Tuning a helical minibinder against a bacterial DNA glycosylase

The problem at this site is how to seat helices against a surface made largely of loops, where exposed backbone needs hydrogen-bond partners and arginines lie among aromatic rings and prolines. The target is a putative bacterial 3-methyladenine DNA glycosylase. Every structure and binding effect described here is computed, not measured.

Target: MSLALPAPALAPLLLGASLTVRGCTGRIVETEAYTPDDPASHSFPGPTRRNAAMFGPPGHAYVYRIYGLHWCLNVVGLPGHAVLIRALEPLSGLEAMQARRGPGKPLCKGPGMLAEALGITGADDARPFDSADFSLTLDPPEAYLTGTRIGITKAADWPLRFGLTGSRHLSRGF

Starting binder: MTRRERRRARRRIRRLEAAGLAVDDFALSIKRLSRRAARRGDDREAERLEDIAMRYEQASLALWFEEGFVERRLR

Initially, the binder's first helix lies against target Tyr67, Gly68 and Leu69, while its second reaches across the loop from target Ala40 to Arg50. Each mutant is made from the best design so far, the parent, and edits always refer to binder residues.

1. Relative to the parent, Leu61Asn + Trp64Ala + Glu71Asp seems to strongly disfavor complex formation in the model. No reliable pose emerges. In the parent, Leu61 rests on target Ile66, Trp64 spans target His42, Arg50, Ile66 and Tyr67, and Glu71 hydrogen-bonds to the target's Arg49 backbone. Losing hydrophobic surface could be costly, but the edits cannot be separated.

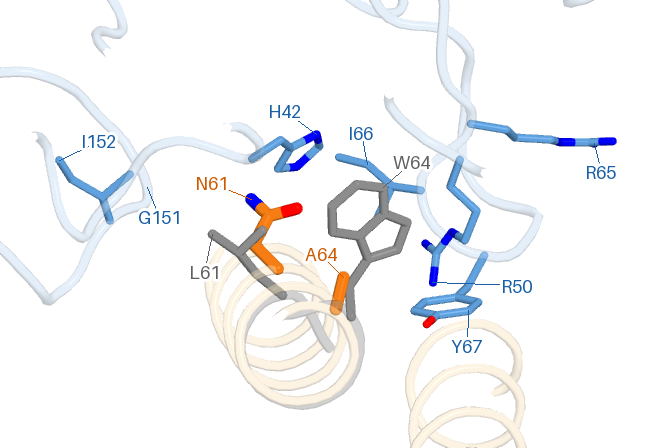
Trp64Ala and Leu61Asn near target His42, Arg50, Ile66 and Tyr67, with old side chains gray, new ones orange and target residues blue. In every panel, a dashed line is a polar contact in that particular model; the discussion ignores those that don't recur across predictions.

2. Given Leu61Glu + Phe69Met + Arg75Asn, the mutant is expected to fall far short of the parent in binding. Its placement is uncertain. A carboxylate replaces the leucine against target Ile66, and the ring lying on target Phe44 and Pro45 is removed; either could hurt. Arg75 only grazed the target.

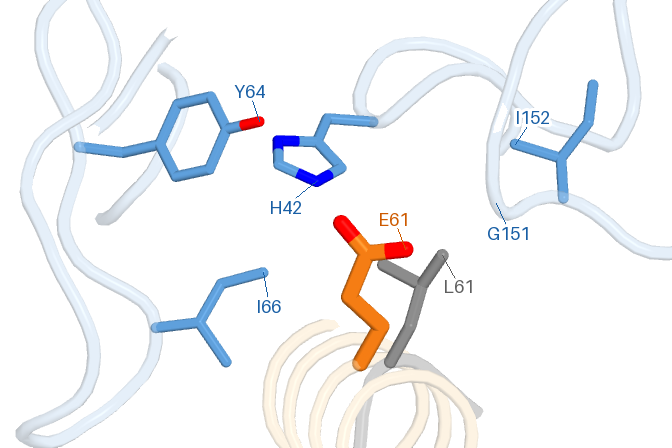
Leu61Glu near target His42, Tyr64 and Ile66.

3. With Glu17Asp, the binder likely ranks far below the parent in predicted binding. Glu17 lay against target Tyr67, and the mutant finds no dependable pose. Shorter reach may matter in this arrangement, though the contacts hardly explain so large an effect.

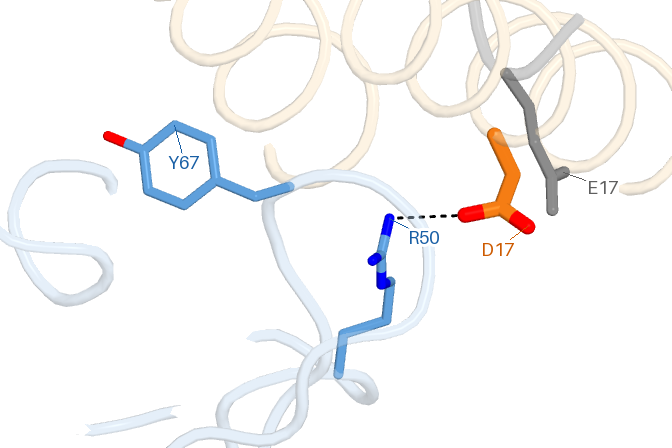
Glu17Asp beside target Arg50 and Tyr67.

4. Glu17Gln + Leu63Ile + Glu71Asp is predicted to disfavor the complex sharply. The model cannot place this mutant with confidence. Glu17 and Leu63 both touched target Tyr67, and Glu71 reached target Thr48 and Arg49. Even conservative edits alter charge, branching and reach, and any of these could be responsible.

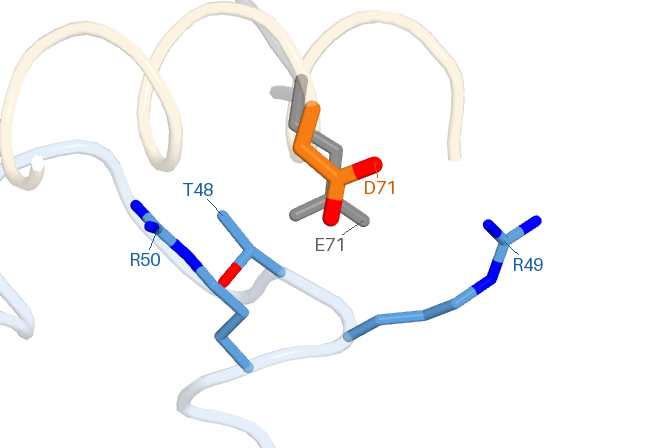
Glu71Asp, laid onto the parent's pose, near target Thr48, Arg49 and Arg50.

5. Given Glu17Ser + Asp24Glu + Leu28Tyr, expected binding falls well short of the parent's. Again no pose is trustworthy. Asp24 hydrogen-bonded to the backbone of target Gly68 and Leu69, and Leu28 leaned on that same leucine. Enlarging both may crowd the turn, although position 17 also loses reach.

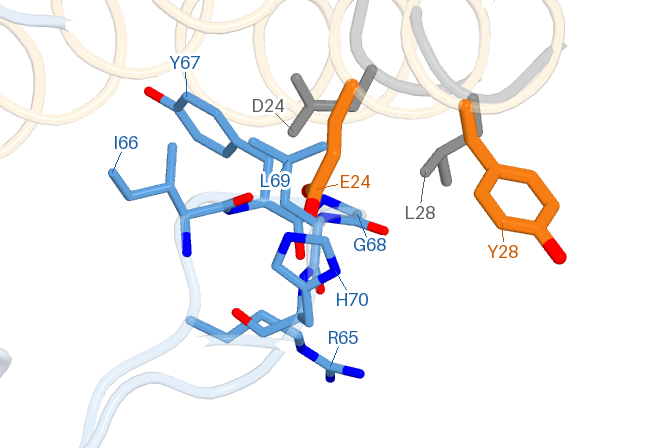
Asp24Glu and Leu28Tyr, laid onto the parent's pose, near target Tyr67, Gly68 and Leu69.

6. With Phe65Gln, the binder likely ranks alongside the parent in computed affinity. The ring covered target Ala40, Ser41 and His42; the amide instead hydrogen-bonds to the backbone of target Pro39 and Ser41. Polar bonding apparently compensates for lost packing. The edit is not kept.

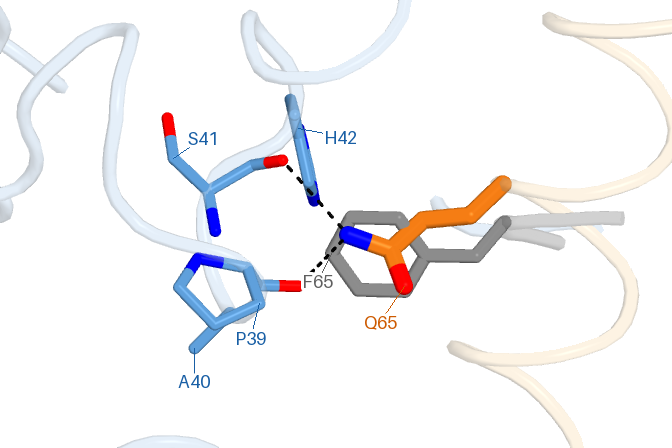
Phe65Gln beside target Pro39, Ala40, Ser41 and His42.

7. Relative to the parent, Leu28Gly is predicted to strongly favor complex formation. Leu28 sat on target Leu69, whereas glycine merely brushes target Tyr67, and the binder shifts. Its Glu17 leaves Tyr67 for a salt bridge with target Arg49, and its Asp24 settles against target Ile66. Glycine usually costs helix stability, so the gain probably comes from removing bulk that obstructed a better fit. This becomes the parent.

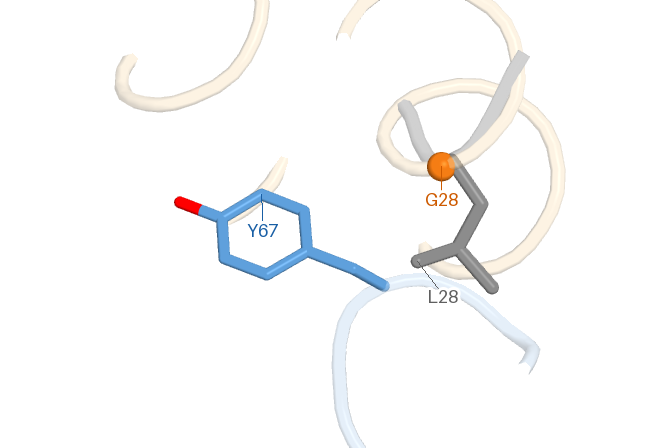
Leu28Gly near target Tyr67, with the old binder laid onto the new pose.

8. Given Glu17Tyr + Arg35Ser + Arg72Trp, the mutant is expected to bind far more weakly than the parent. Tyr17 still touches target Arg50 but forfeits the salt bridge to Arg49. Ser35 loses the hydrogen bond to target His70, and Trp72 touches target Pro47 without bonding to its backbone. These polar losses may add up.

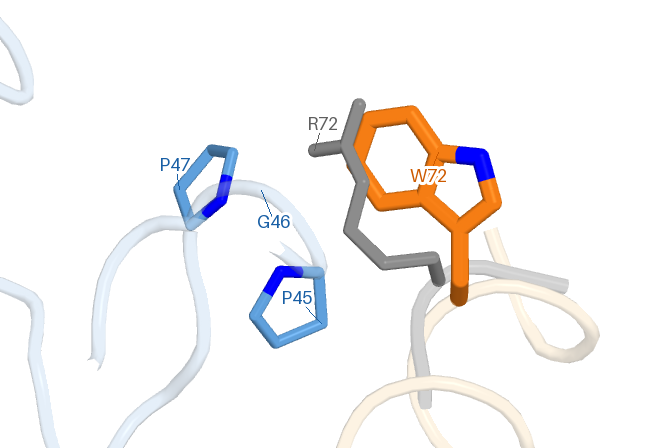
Arg72Trp beside target Pro45, Gly46 and Pro47.

9. With Trp64Phe, predicted binding ranks level with the parent's. Phenylalanine stays on target Arg50 but gives up the packing and backbone hydrogen bond at target His42, which binder Leu61 and Phe65 now contact. The smaller ring appears sufficient, but the parent stands.

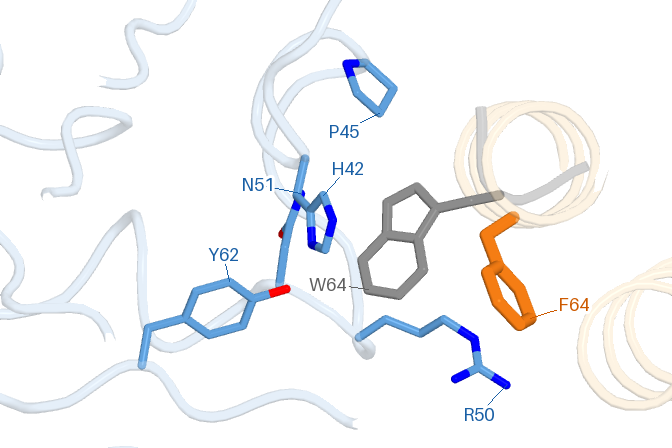
Trp64Phe near target His42, Pro45 and Arg50.

10. Relative to the parent, Glu71Thr seems to disfavor the modelled complex. Glutamate lay on target Thr48 and hydrogen-bonded to the Arg49 backbone; threonine only skims the loop. Binder Gln58 and Trp64 also lose backbone hydrogen bonds. Threonine is probably too short to hold this edge.

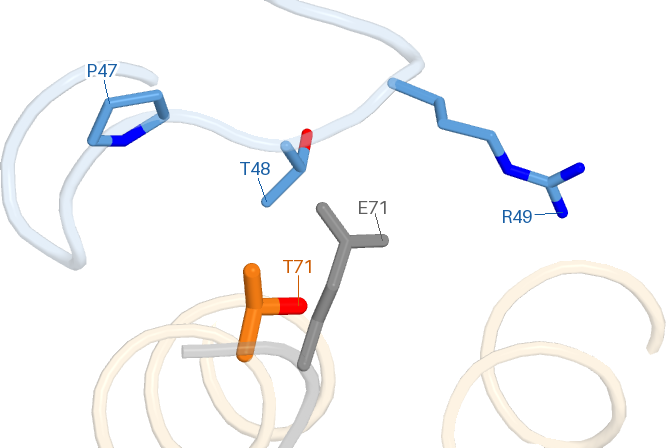
Glu71Thr beside target Pro47, Thr48 and Arg49.

11. Given Leu21Glu + Asp24Ser + Phe65Gln, the mutant is expected to surpass the parent in binding. Ser24 preserves hydrogen bonds to the backbone of target Tyr67 and Gly68 and adds a main-chain bond to Gly68, suggesting a closer approach. Gln65 bonds to the backbone of target Pro39 and Ser41, while Glu21 sits loosely near target Arg50 and Arg65. Phe65Gln alone was neutral in the earlier pose, and no single edit can claim this gain. All three carry forward.

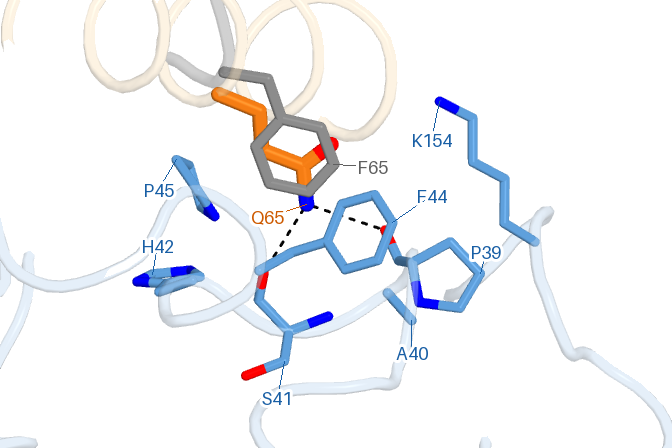
Phe65Gln among target Pro39, Ser41, Phe44 and Pro45.

12. With Met54Leu + Glu71Asn + Arg72Ser, the binder likely ranks far below the parent in modelled binding. Leu54 loses target Thr153, Asn71 bonds to the backbone of target Pro47 instead of Arg49, and Ser72 lets go of target Gly46 and Pro47. Shortening position 71 hurt before and may contribute here.

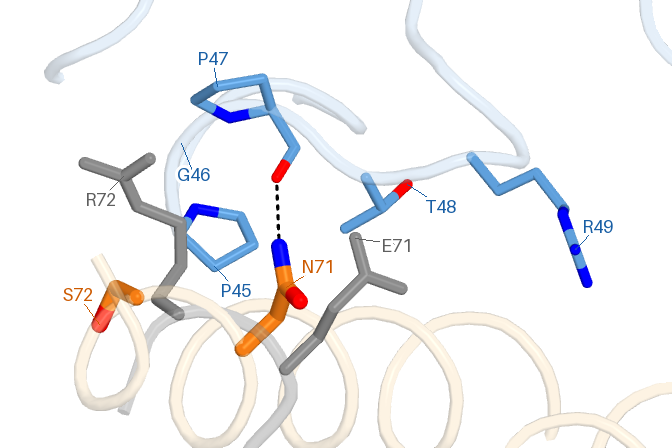
Glu71Asn and Arg72Ser along the target loop from Pro45 to Arg49.

13. Glu21Pro + Glu57Gly + Phe69Met is predicted to disfavor complex formation heavily. No convincing pose remains. Glu57 lay on target Ile66 and Tyr67 and bonded to the latter's backbone, while Phe69 covered target Phe44 and Pro45. Besides disturbing these contacts, the edits put proline and glycine into helices, possibly weakening the fold.

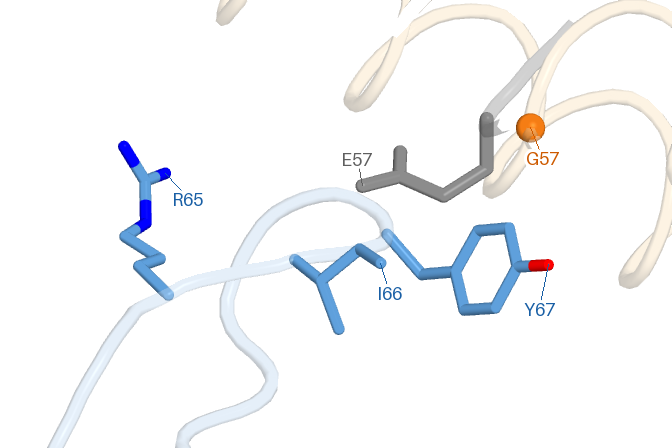
Glu57Gly beside target Arg65, Ile66 and Tyr67.

14. Given Glu17Asp + Ala53Phe + Arg72Gln, expected binding falls far short of the parent's. Asp17 retains the salt bridge to target Arg50, and Gln72 still reaches target Gly46 and Pro47. Phe53 takes over alanine's contact with target Tyr67, while binder Lys31 loses that ring and Ser24 loses target Gly68. The added bulk may pry the first helix away.

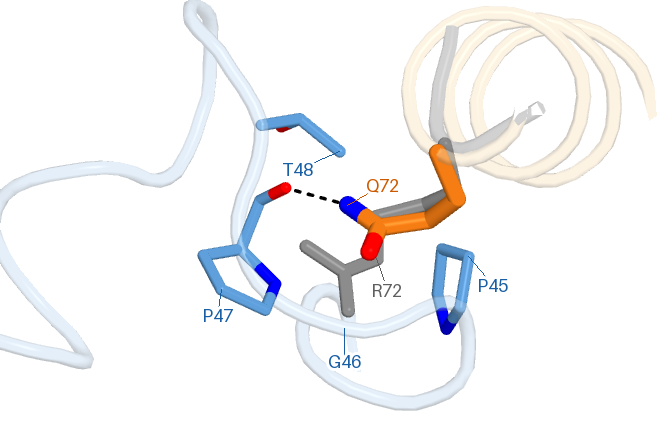
Arg72Gln near target Pro45, Gly46, Pro47 and Thr48.

15. With Glu17Asp + Trp64Phe + Arg72Val, the binder likely ranks above the parent in predicted affinity. Asp17 and Phe64 keep their predecessors' contacts with target Arg50, whose salt bridge to binder Glu67 gives way to one with Glu21. Val72 touches target Gly46 but no longer Pro47. Removing a positive charge near the target's arginines may help, though other replacements of Arg72 appeared in losing mutants and the contacts do not settle the cause. This is the new parent.

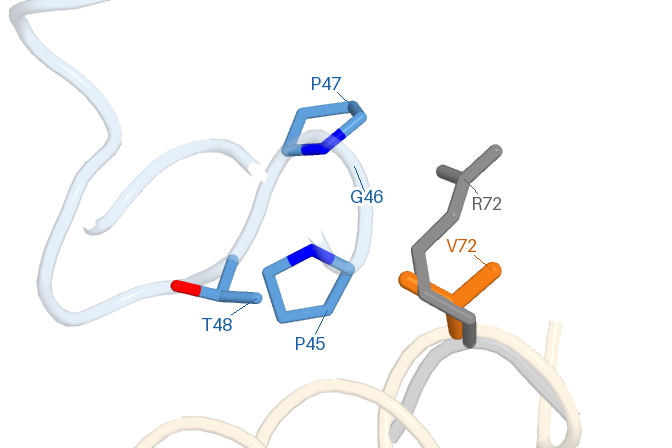
Arg72Val near target Pro45, Gly46, Pro47 and Thr48.

16. Relative to the parent, Asp17Glu seems to leave predicted complex formation unaffected. Glutamate pairs with target Arg49 as well as Arg50, to no evident benefit. Either acid appears to serve in this pose, unlike in the starting one, and aspartate stays.

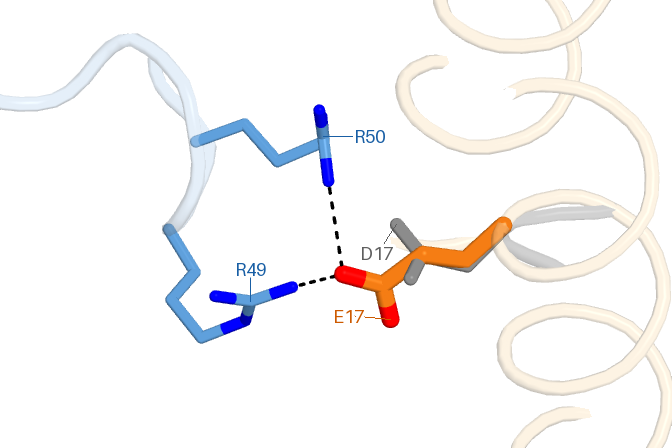
Asp17Glu facing target Arg49 and Arg50.

17. Given Lys31Leu + Ala53Trp + Phe64Trp, the mutant is expected to fall well below the parent in binding. Leu31 stays on target Tyr67 and Trp64 on target Arg50. Trp53 hydrogen-bonds to Tyr67 and reaches target Gly151, but binder Ser24 loses target Gly68 and binder Arg35 loses target His70. This echoes the mutant carrying Phe53 and suggests crowding, though neither isolates that position.

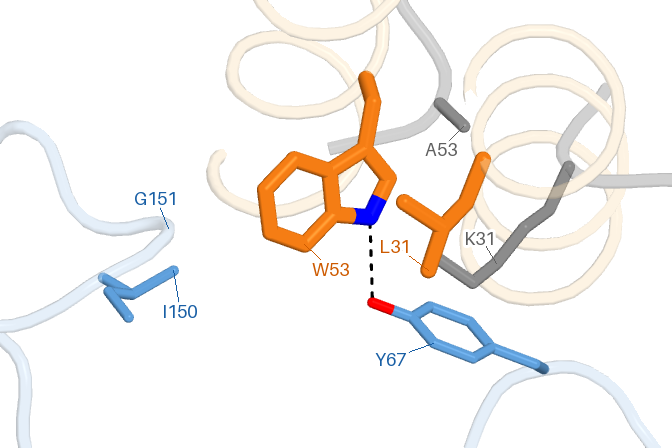
Ala53Trp and Lys31Leu near target Tyr67, Ile150 and Gly151.

18. With Arg35Met + Met54Val + Gln58Asn, the binder likely ranks alongside the parent in computed binding. Met35 drops the hydrogen bond to target His70 and Val54 loses target Thr153, but Asn58 preserves the bonds to the backbone of target Gly151 and Thr153. The lost contacts look dispensable, at least in this combination. The parent stays.

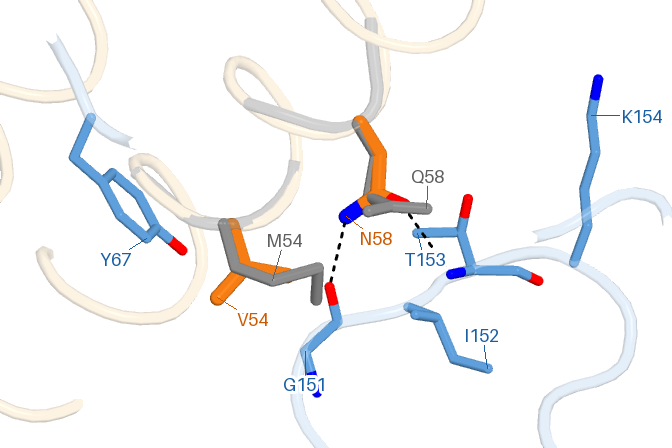
Gln58Asn and Met54Val near target Gly151, Ile152 and Thr153.

The best design is mutant 15, carrying Glu17Asp + Leu21Glu + Asp24Ser + Leu28Gly + Trp64Phe + Phe65Gln + Arg72Val. It is predicted to bind far better than the starting binder, with a confidently modelled interface.

Final binder: MTRRERRRARRRIRRLDAAGEAVSDFAGSIKRLSRRAARRGDDREAERLEDIAMRYEQASLALFQEEGFVEVRLR

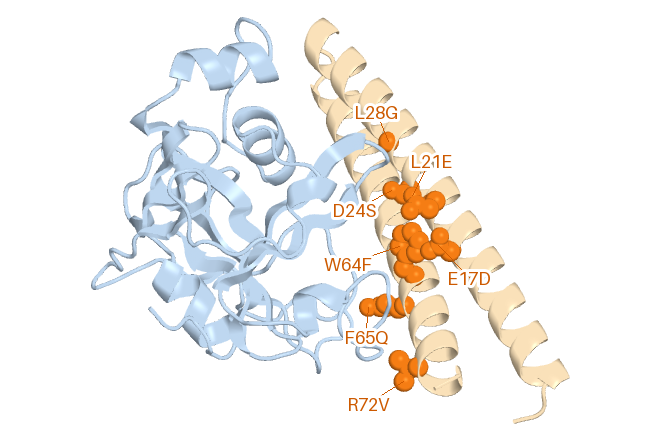
The final complex, with the target pale blue, the binder pale orange and side chains that differ from the start as orange spheres.

The predictions favor a close fit around target Tyr67 and Gly68: glycine at binder position 28, serine at 24 and alanine at 53, with Glu57 bonding to the target backbone. Facing target Arg50, they favor acids at binder 17 and 21 and an aromatic ring at 64. The target's exposed backbone suits polar partners: Gln65 for target Pro39 and Ser41, an amide at 58 for target Gly151 and Thr153, and the long Glu71 for target Arg49. Binder Leu61, Phe69 and Val72 supply nonpolar contact along the target loop from His42 to Gly46, though none was tested alone. The clearest things to avoid are leucine-sized bulk at binder 28 and a short side chain at 71. On evidence from combined edits only, large rings at 53, polar residues at 61 and helix breakers at 21 or 57 also look unfavorable.